User: The target is a translation elongation factor EFTu-like domain-containing protein from Cellulomonas: MGLFSRRTVDLQPQQPFTFVVEDLFTITAVGHVLTGRVTSGVMTRGQSAELRLPGGARPVTIRRIESRRRKQEQVLAGAEAGVVLDGFGSDDVPTKPGGDHRVIDSAALRGVELIGH

The starting design is a 73-residue minibinder: MKKKEKKISIQTDDGVVEFIAEQREDGKISLSMGLKGIPSAESLNRLLKKFEKHPDYFYEAMEKAIEEILKEQ

Structure prediction before any mutation:
């Protein structure tokens, strides 16, 4: 329980990571927030990554990370986070019928991996 | 003074949460929260659990609604 258990250490160099998507929220004026957990490595704001959608992988950039009610520069493996990605827009949001309109189908994204190299 | 309204929504697979900031004709500002598009009691439960799990995004949406109505002053 030394120094490292009390705080995140100083910013680490950008590293490979895996973030597994659990849910999607779309917030007016904020954008599309993918929530999930970093399962390995260190996820850094501004890092280039690959989002492995069912229809094919695509390049994205991590625009914003929030964890524990705070904007974060980095999130370590084991932590939950929400991310907003440059490269993921309204056309990428899965939808399903919901009566006379379409609704978000976040189940279509559950388990999708965001991979930073 | 005309009634003014600003709405910020959170769209999820279990329904929509709307924060509505409203400036009434007497100049007073009110904030309300609405829930819509919820197909079942089970969906409502999941929506409430999403709020419990991620309250910061819900608070941010509320703050945006307030911010937007204040810009119209």
């Amino acid at each position: 329980m030394g120094l490292f258990s009390r705080r995140t250490v100083d910013l680490q160099p950008q590293q490979p990571f895996t973030f597994v998507v659990e849910d999607l929220f779309t917030i007016t004026a904020v954008g599309h927030v993918l929530t999930g957990r970093v399962t390995s490595g260190v996820m850094t704001r501004g890092q280039s990554a690959e989002l492995r959608l069912p229809g094919g992988a695509r390049p994205v950039t991590i625009r914003r990370i929030e964890s524990r009610r705070r904007k974060q520069e980095q999130v370590l493996a084991g932590a939950e986070a929400g991310v907003v990605l440059d490269g993921f827009g309204s056309d990428d949001v899965p939808t399903k019928p919901g009566g006379d309109h379409r609704v978000i189908d976040s189940a279509a994204l559950r388990g999708v991996e965001l991979i930073g190299h | 003074m005309k009634k003014k309204e600003k709405k910020i929504s959170i769209q999820t697979d279990d329904g929509v949460v709307e924060f509505i900031a409203e400036q009434r004709e007497d100049g007073k500002i009110s904030l309300s929260m609405g829930l819509k598009g919820i197909p079942s009691a089970e969906s409502l439960n999941r929506l409430l659990k999403k709020f419990e799990k991620h309250p910061d995004y819900f608070y941010e949406a509320m703050e945006k609604a307030i911010e937007e109505i204040l810009k119209e002053q």

Where do they meet?

Model: The binder's first strand pairs with the target's backbone at Thr26 and Thr28. Its helical region covers target Phe25, Ile27 and Val30, a hydrophobic patch bordered by charged Asp23, Arg64, Glu66 and Glu80. All structures and effects here are computed predictions, unconfirmed by experiment.

User: The first round is Ile10Val/Asp13Tyr. Strand residue Ile10 rests on target Phe25 and Ile27; loop residue Asp13 touches target Ile104 and hydrogen-bonds to Ser106, near Asp23. How does the variant stack up against the start?

Model: Ahead in predicted binding, so it becomes the working design. Val10 keeps the same partners, while Tyr13 meets target Lys96 and Asp105. Relief of charge repulsion may help, but neither mutation is tested alone.

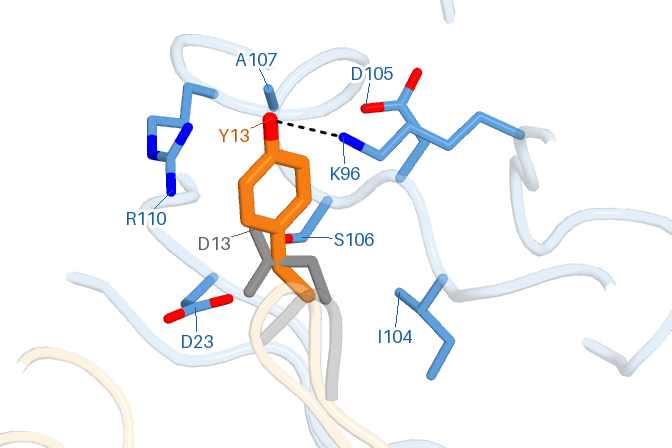
Asp13Tyr near target Asp23, Lys96 and Asp105, with the old side chain gray, the new orange and target residues blue. Each close-up shows one of several predicted models, with close polar atoms joined by dashes; the text counts only contacts that most of the models share.

User: Ala61, in the second helix, grazes target Ile27. Is Ala61Asn worth it?

Model: Probably not; binding is predicted to fall sharply. Asn61 only brushes target Ile27 through Val30, and the binder's strand loses contacts with target Thr28. A larger, polar group probably fits poorly beside this hydrophobic patch.

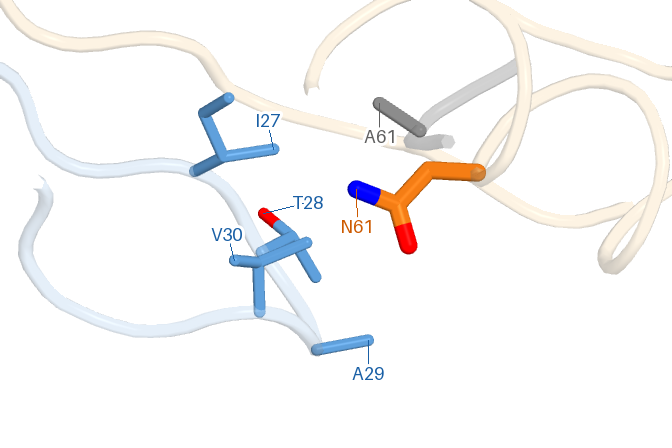
Ala61Asn beside target Ile27 through Val30, the old binder overlaid on the new pose.

User: Ser9 hydrogen-bonds to target Thr28, Val10 and Tyr57 cover target Phe25 and Ile27, and Glu60 pairs with target Arg64. Which binds more tightly, Ser9Pro/Val10Ser/Tyr57Phe/Glu60Arg or the working design?

Model: The working design, by a wide predicted margin. The variant cannot be placed reliably. Proline lacks the amide hydrogen used in strand pairing, and arginine could repel target Arg64, but the blame cannot be divided.

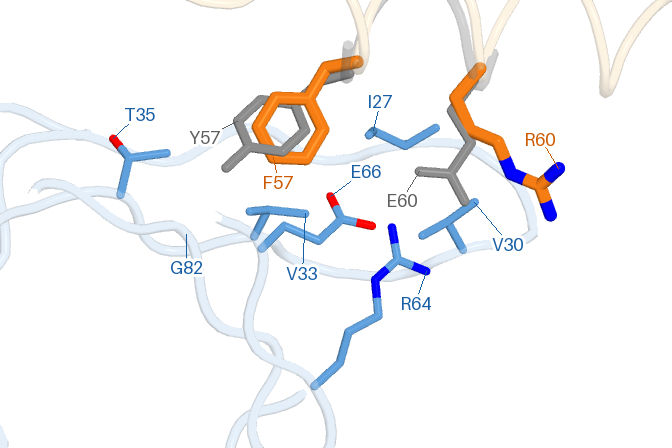
Tyr57Phe/Glu60Arg laid onto the earlier pose, near target Ile27, Arg64 and Glu66.

User: Lys50, in the first helix, forms a salt bridge with target Asp23, as Glu60 does with target Arg64. Does Lys50Glu/Glu60Thr improve binding?

Model: No, predicted binding is much worse, with no dependable pose. Both charge pairs are presumably lost, and Glu50 would face another acid.

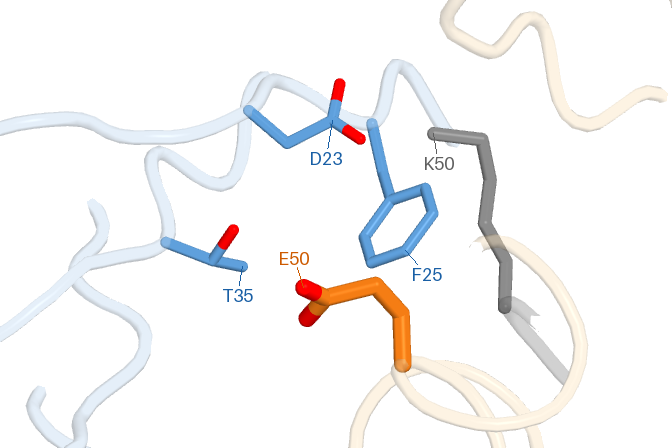
Lys50Glu near target Asp23, Phe25 and Thr35.

User: Besides pairing with target Arg64, Glu60 leans on target Val30. Up, down or flat after Glu60Pro?

Model: Down, in the prediction. Pro60 touches target Arg64 and Glu66, but the salt bridge and Val30 contact disappear. Proline may also strain the second helix.

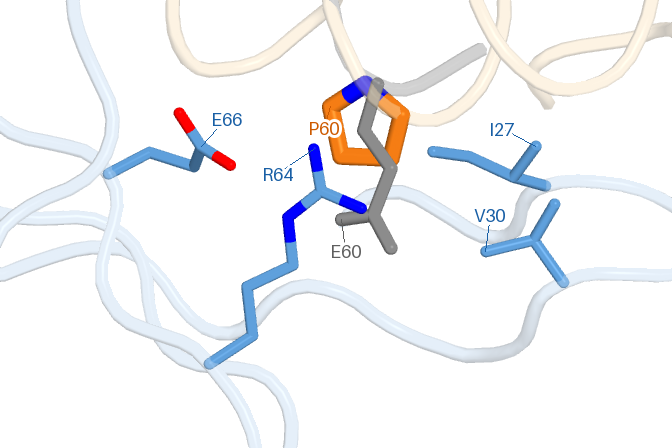
Glu60Pro near target Val30, Arg64 and Glu66, with the old binder superimposed.

User: Ile8 touches target Thr28, and Tyr57 covers target Phe25, Ile27, Val33 and Thr35. How does Ile8Leu/Tyr57Arg compare with the working design?

Model: Far behind in modelled binding, and its placement is uncertain. Putting a charge on that largely hydrophobic surface is a plausible cause, though Leu8 may contribute.

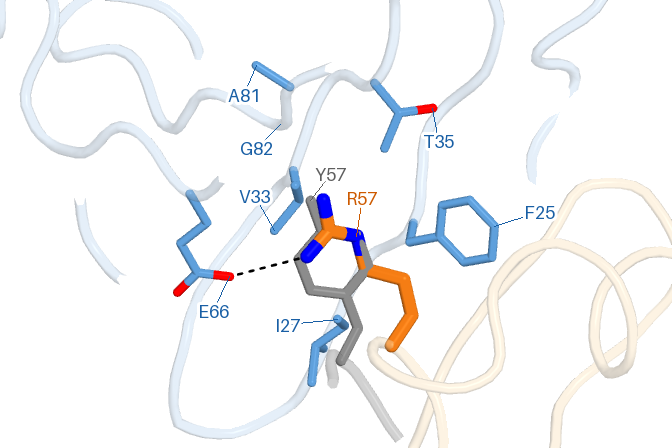
Tyr57Arg near target Phe25, Ile27, Val33 and Thr35.

User: Gln11 pairs backbones with target Thr26, and Thr12 lies against target Phe25. Is Gln11Tyr/Thr12Trp worthwhile?

Model: Probably not; a large loss is predicted. Tyr11 merely skims target Thr28, the Thr26 pairing is gone, and Trp12 finds no lasting partner. The bulky rings may push the strand out of alignment.

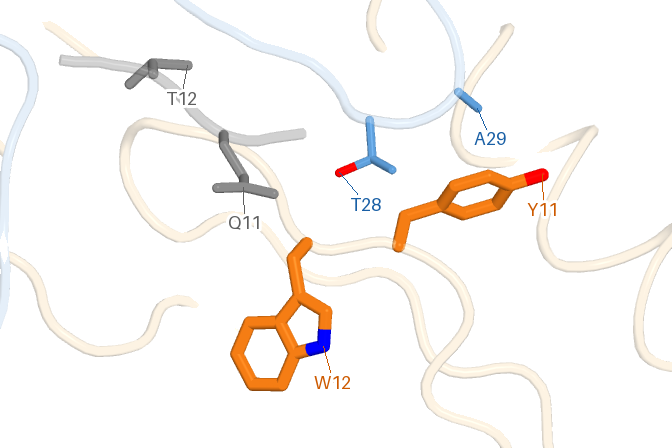
Gln11Tyr/Thr12Trp near target Thr28 and Ala29, with the old binder superimposed.

User: Phe58, in the second helix, sits against target Phe25. Which binds more tightly, Phe58Ala or the working design?

Model: The working design is predicted to, by far. Ala58 makes no stable contact. Since this is a single mutation, it suggests that packing between the aromatic rings is an important anchor.

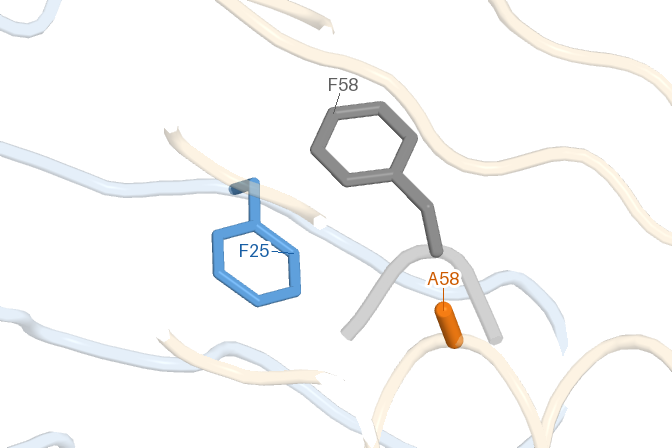
Phe58Ala beside target Phe25.

User: Lys50 contacts target Asp23 and Phe25, while Asp56, in the second helix, touches target Arg69 near Glu66. Does Lys50Tyr/Asp56Glu improve binding?

Model: No, computed binding is far worse. The binder shifts, with Tyr50 on target Phe25, Ile27 and Thr35, and Glu56 against target Glu66. Strand contacts with target Thr28 are lost, so the new packing may come at the strand's expense.

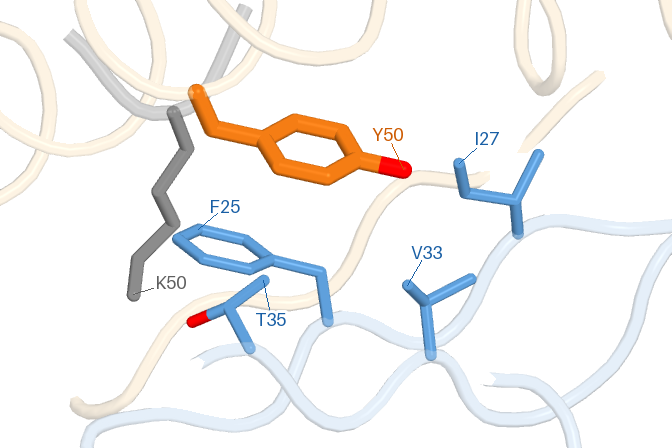
Lys50Tyr near target Phe25, Ile27 and Thr35, with the old binder superimposed.

User: Ile8 touches target Thr28, Lys53 pairs with target Glu80, Tyr59 has no regular partner, and Ala61 grazes target Ile27. Up, down or flat after Ile8Glu/Lys53Asp/Tyr59Arg/Ala61Gln?

Model: Steeply down, the prediction says, without a trustworthy pose. Asp53 could repel target Glu80, and Gln61 may fit as poorly as asparagine, but neither effect is isolated.

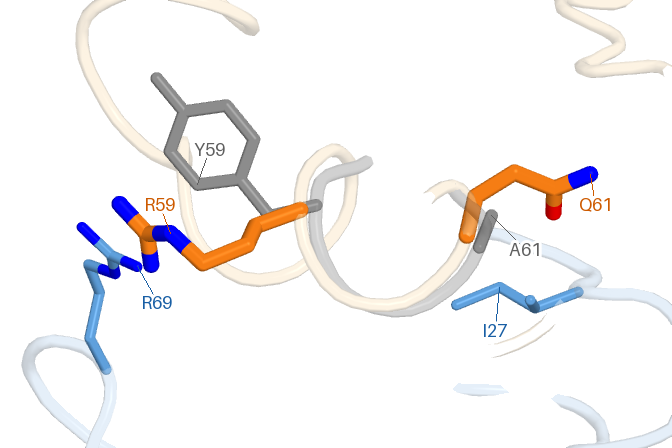
Tyr59Arg/Ala61Gln laid onto the earlier pose, near target Ile27 and Arg69.

User: Gln11 touches target Ile104 as well as pairing with Thr26. How does Gln11Glu stack up?

Model: Ahead on predicted binding, and it joins the working design. Glu11 keeps the backbone pairing and loses the Ile104 contact. No new salt bridge appears, so the contacts leave this gain unexplained.

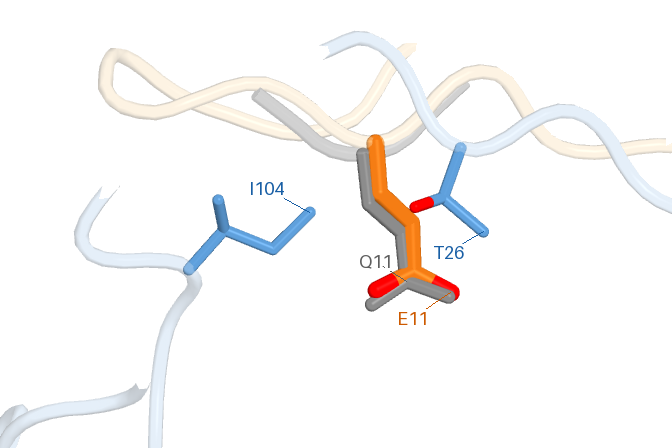
Gln11Glu near target Thr26 and Ile104.

User: Glu60 still contacts target Val30 and Arg64, close to Glu66. Is Glu60Ala worth making?

Model: Probably not; binding is expected to drop greatly. Ala60 scarcely reaches target Arg64. Removing an acid near target Glu66 apparently cannot make up for losing both the packing and the salt bridge.

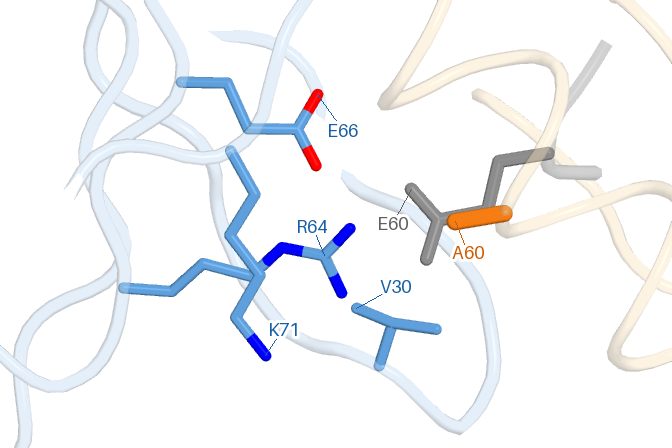
Glu60Ala near target Val30, Arg64 and Glu66.

User: Lys53, in the first helix, forms a salt bridge with target Glu80. Which binds more tightly, Lys53Arg or the working design?

Model: The working design, as modelled. Arg53 pairs with target Glu22 and Glu80 but also approaches target Arg37. Repulsion or the bulkier charged group may outweigh the added bridge.

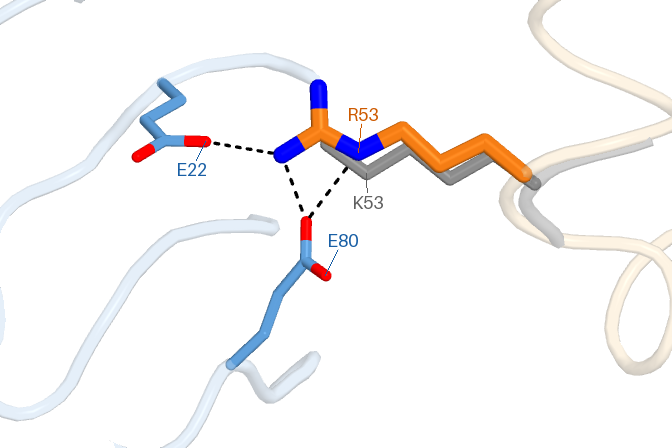
Lys53Arg near target Glu22 and Glu80.

User: Neighbouring Glu52 only brushes target Arg69, while Lys53 has its bridge to target Glu80. Does Glu52Val/Lys53Arg improve binding?

Model: No, it weakens predicted binding. Both positions keep their partners, but binder Tyr57 loses contact with target Ile27 and Thr35, which may account for the decline.

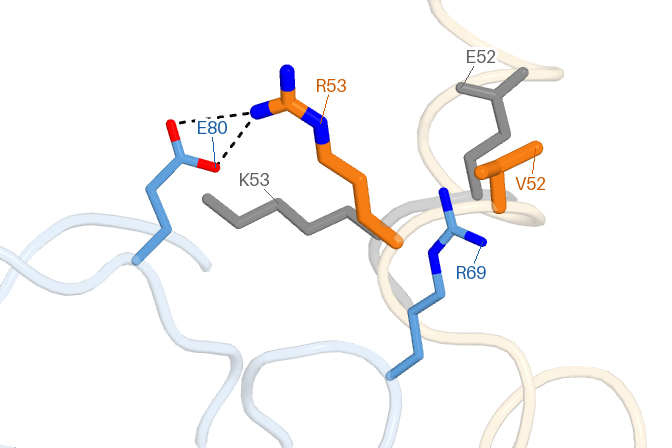
Glu52Val/Lys53Arg near target Arg69 and Glu80, with the old binder superimposed.

User: Ser9 hydrogen-bonds through its backbone to target Thr28, and loop residue Pro39 has no consistent contact. Up, down or flat after Ser9Ala/Pro39Glu?

Model: Flat, by prediction, so the working design stays. Ala9 preserves the backbone bonds and Glu39 finds no partner, suggesting that the serine hydroxyl is dispensable.

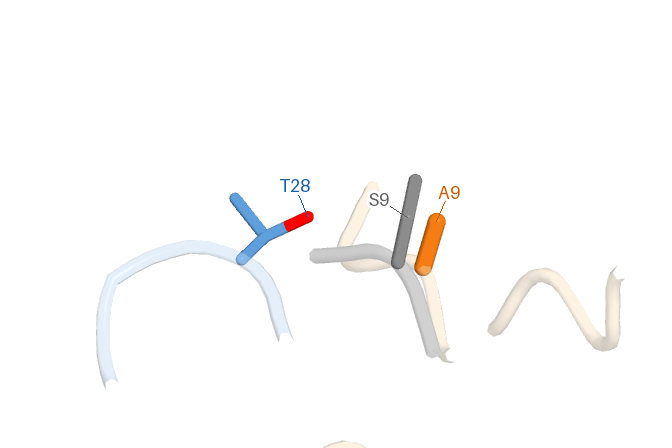
Ser9Ala beside target Thr28.

User: Lys7 skims target Thr28, Tyr13 contacts target Lys96 and Asp105, Tyr57 spans the hydrophobic patch, and Tyr59 lacks a partner. Where does Lys7Ile/Tyr13Asp/Tyr57Val/Tyr59Asp stand against the working design?

Model: Ahead in computed binding, and all four mutations carry forward. Asp59 forms a salt bridge with target Arg69, and binder Asp56 hydrogen-bonds to the backbone of target Arg68 and Arg69. Val57 still covers target Phe25 and Ile27, Ile7 stays peripheral, and Asp13 again bonds to target Ser106.

Gripping the target's arginine loop may drive the gain, though no mutation is isolated. The return of Asp13 also suggests that its closeness to target Asp23 is tolerable.

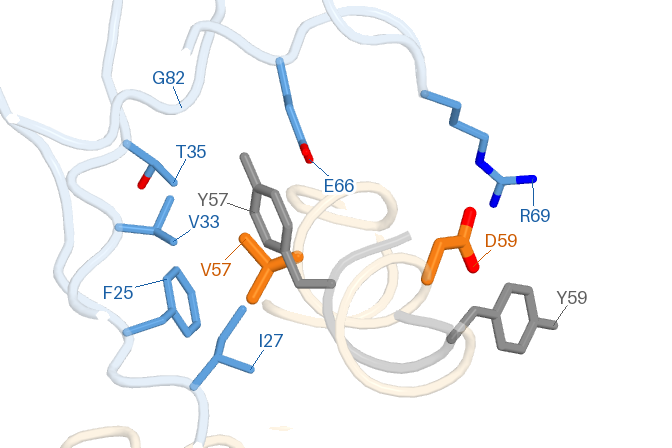
Tyr57Val/Tyr59Asp near target Phe25, Ile27 and Arg69.

User: Phe58 rests on target Phe25, and Glu60 pairs with target Arg64. Is Phe58Gly/Glu60Pro worth it?

Model: Probably not; a steep fall is predicted. Gly58 loses its hold, and Pro60 touches target Glu66 with no salt bridge. This echoes earlier losses at both positions, and both replacements tend to destabilize helices.

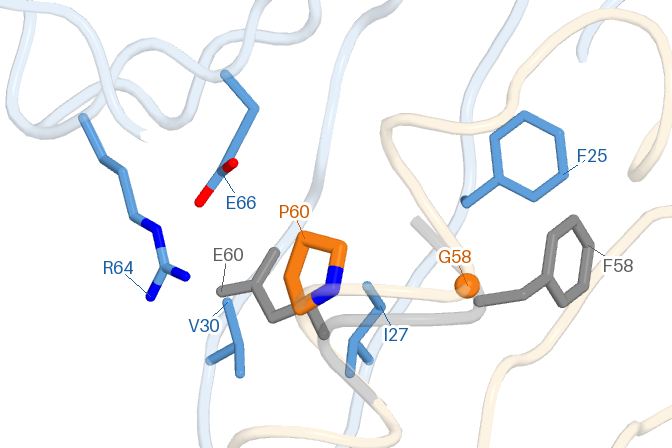
Phe58Gly/Glu60Pro near target Phe25, Arg64 and Glu66.

User: Glu11 pairs backbones with target Thr26, and Ala61 lightly touches target Ile27. Which binds more tightly, Glu11Ser/Ala61Val or the working design?

Model: The working design, with a large predicted lead. Ser11 keeps the pairing and Val61 presses on target Ile27, but binder Val57 and Phe58 lose their respective contacts with target Ile27 and Phe25. The branched valine may prop the helix away, although Ser11 could share responsibility.

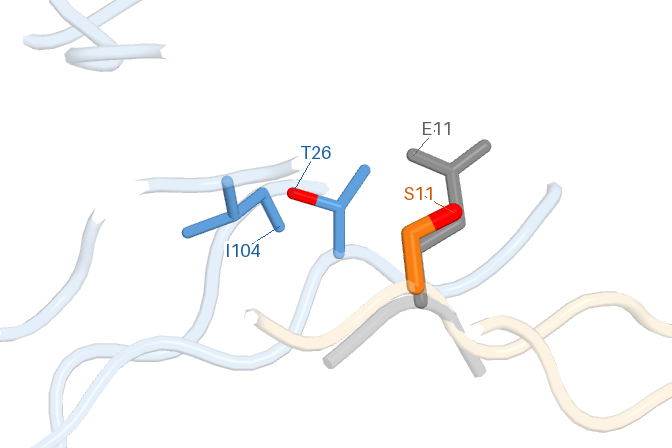
Glu11Ser near target Thr26 and Ile104.

User: His54, in the loop between the helices, lies on target Phe25 and Thr35; Glu60 pairs with target Arg64 near Glu66. Does His54Tyr/Glu60Leu improve binding?

Model: Yes, a gain is predicted, and both mutations are kept. Tyr54 retains the histidine's partners, adds target Asp23 and hydrogen-bonds to target Glu22. Leu60 trades the salt bridge for packing against target Ile27 and Val30, which alanine and proline do not supply. Wider coverage of the patch probably helps, but either mutation could be responsible.

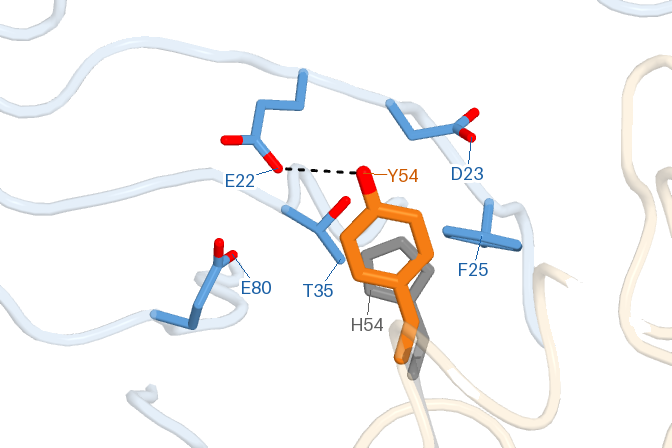
His54Tyr near target Glu22, Asp23, Phe25 and Thr35.

User: Which design is best overall?

Model: The current working design, predicted to bind far better than the start: MKKKEKIISVETDDGVVEFIAEQREDGKISLSMGLKGIPSAESLNRLLKKFEKYPDVFDLAMEKAIEEILKEQ

It carries Lys7Ile/Ile10Val/Gln11Glu/His54Tyr/Tyr57Val/Tyr59Asp/Glu60Leu, and its interface is modelled with confidence.

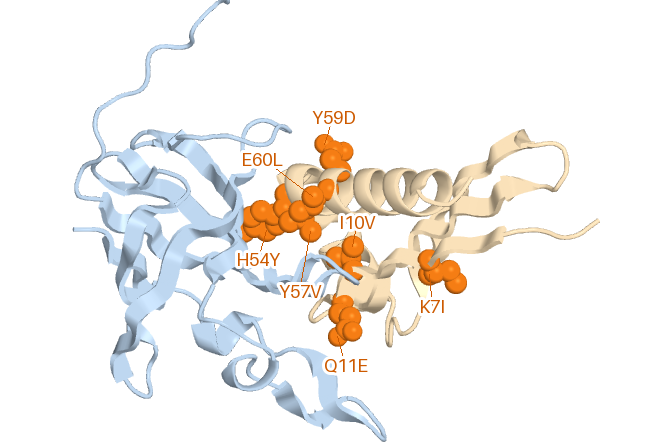
The final complex, target pale blue and binder pale orange, with side chains that differ from the start as orange spheres.

User: What does this target want from a binder?

Model: The predictions favor a strand whose positions 9 and 11 pair backbones with target Thr28 and Thr26, with serine or alanine at 9 and glutamate at 11. Beside it, they favor hydrophobic cover for target Phe25, Ile27 and Val30: an aromatic ring at binder position 58, aliphatic side chains at 10, 57 and 60, and a small alanine at 61.

Around the rim, the favored design matches Lys50 to target Asp23, Tyr54 to target Glu22, and Asp56 and Asp59 to the target's arginine loop, with lysine preferred over arginine at 53. Support for positions 11, 53, 58 and 61 is firmest, since each is mutated alone.

The predictions argue against shrinking 58, enlarging 61, or placing alanine or proline at 60. Less directly, combined mutations warn against charge at 57, replacing Lys50, proline in the pairing strand, and bulky rings at 11 and 12.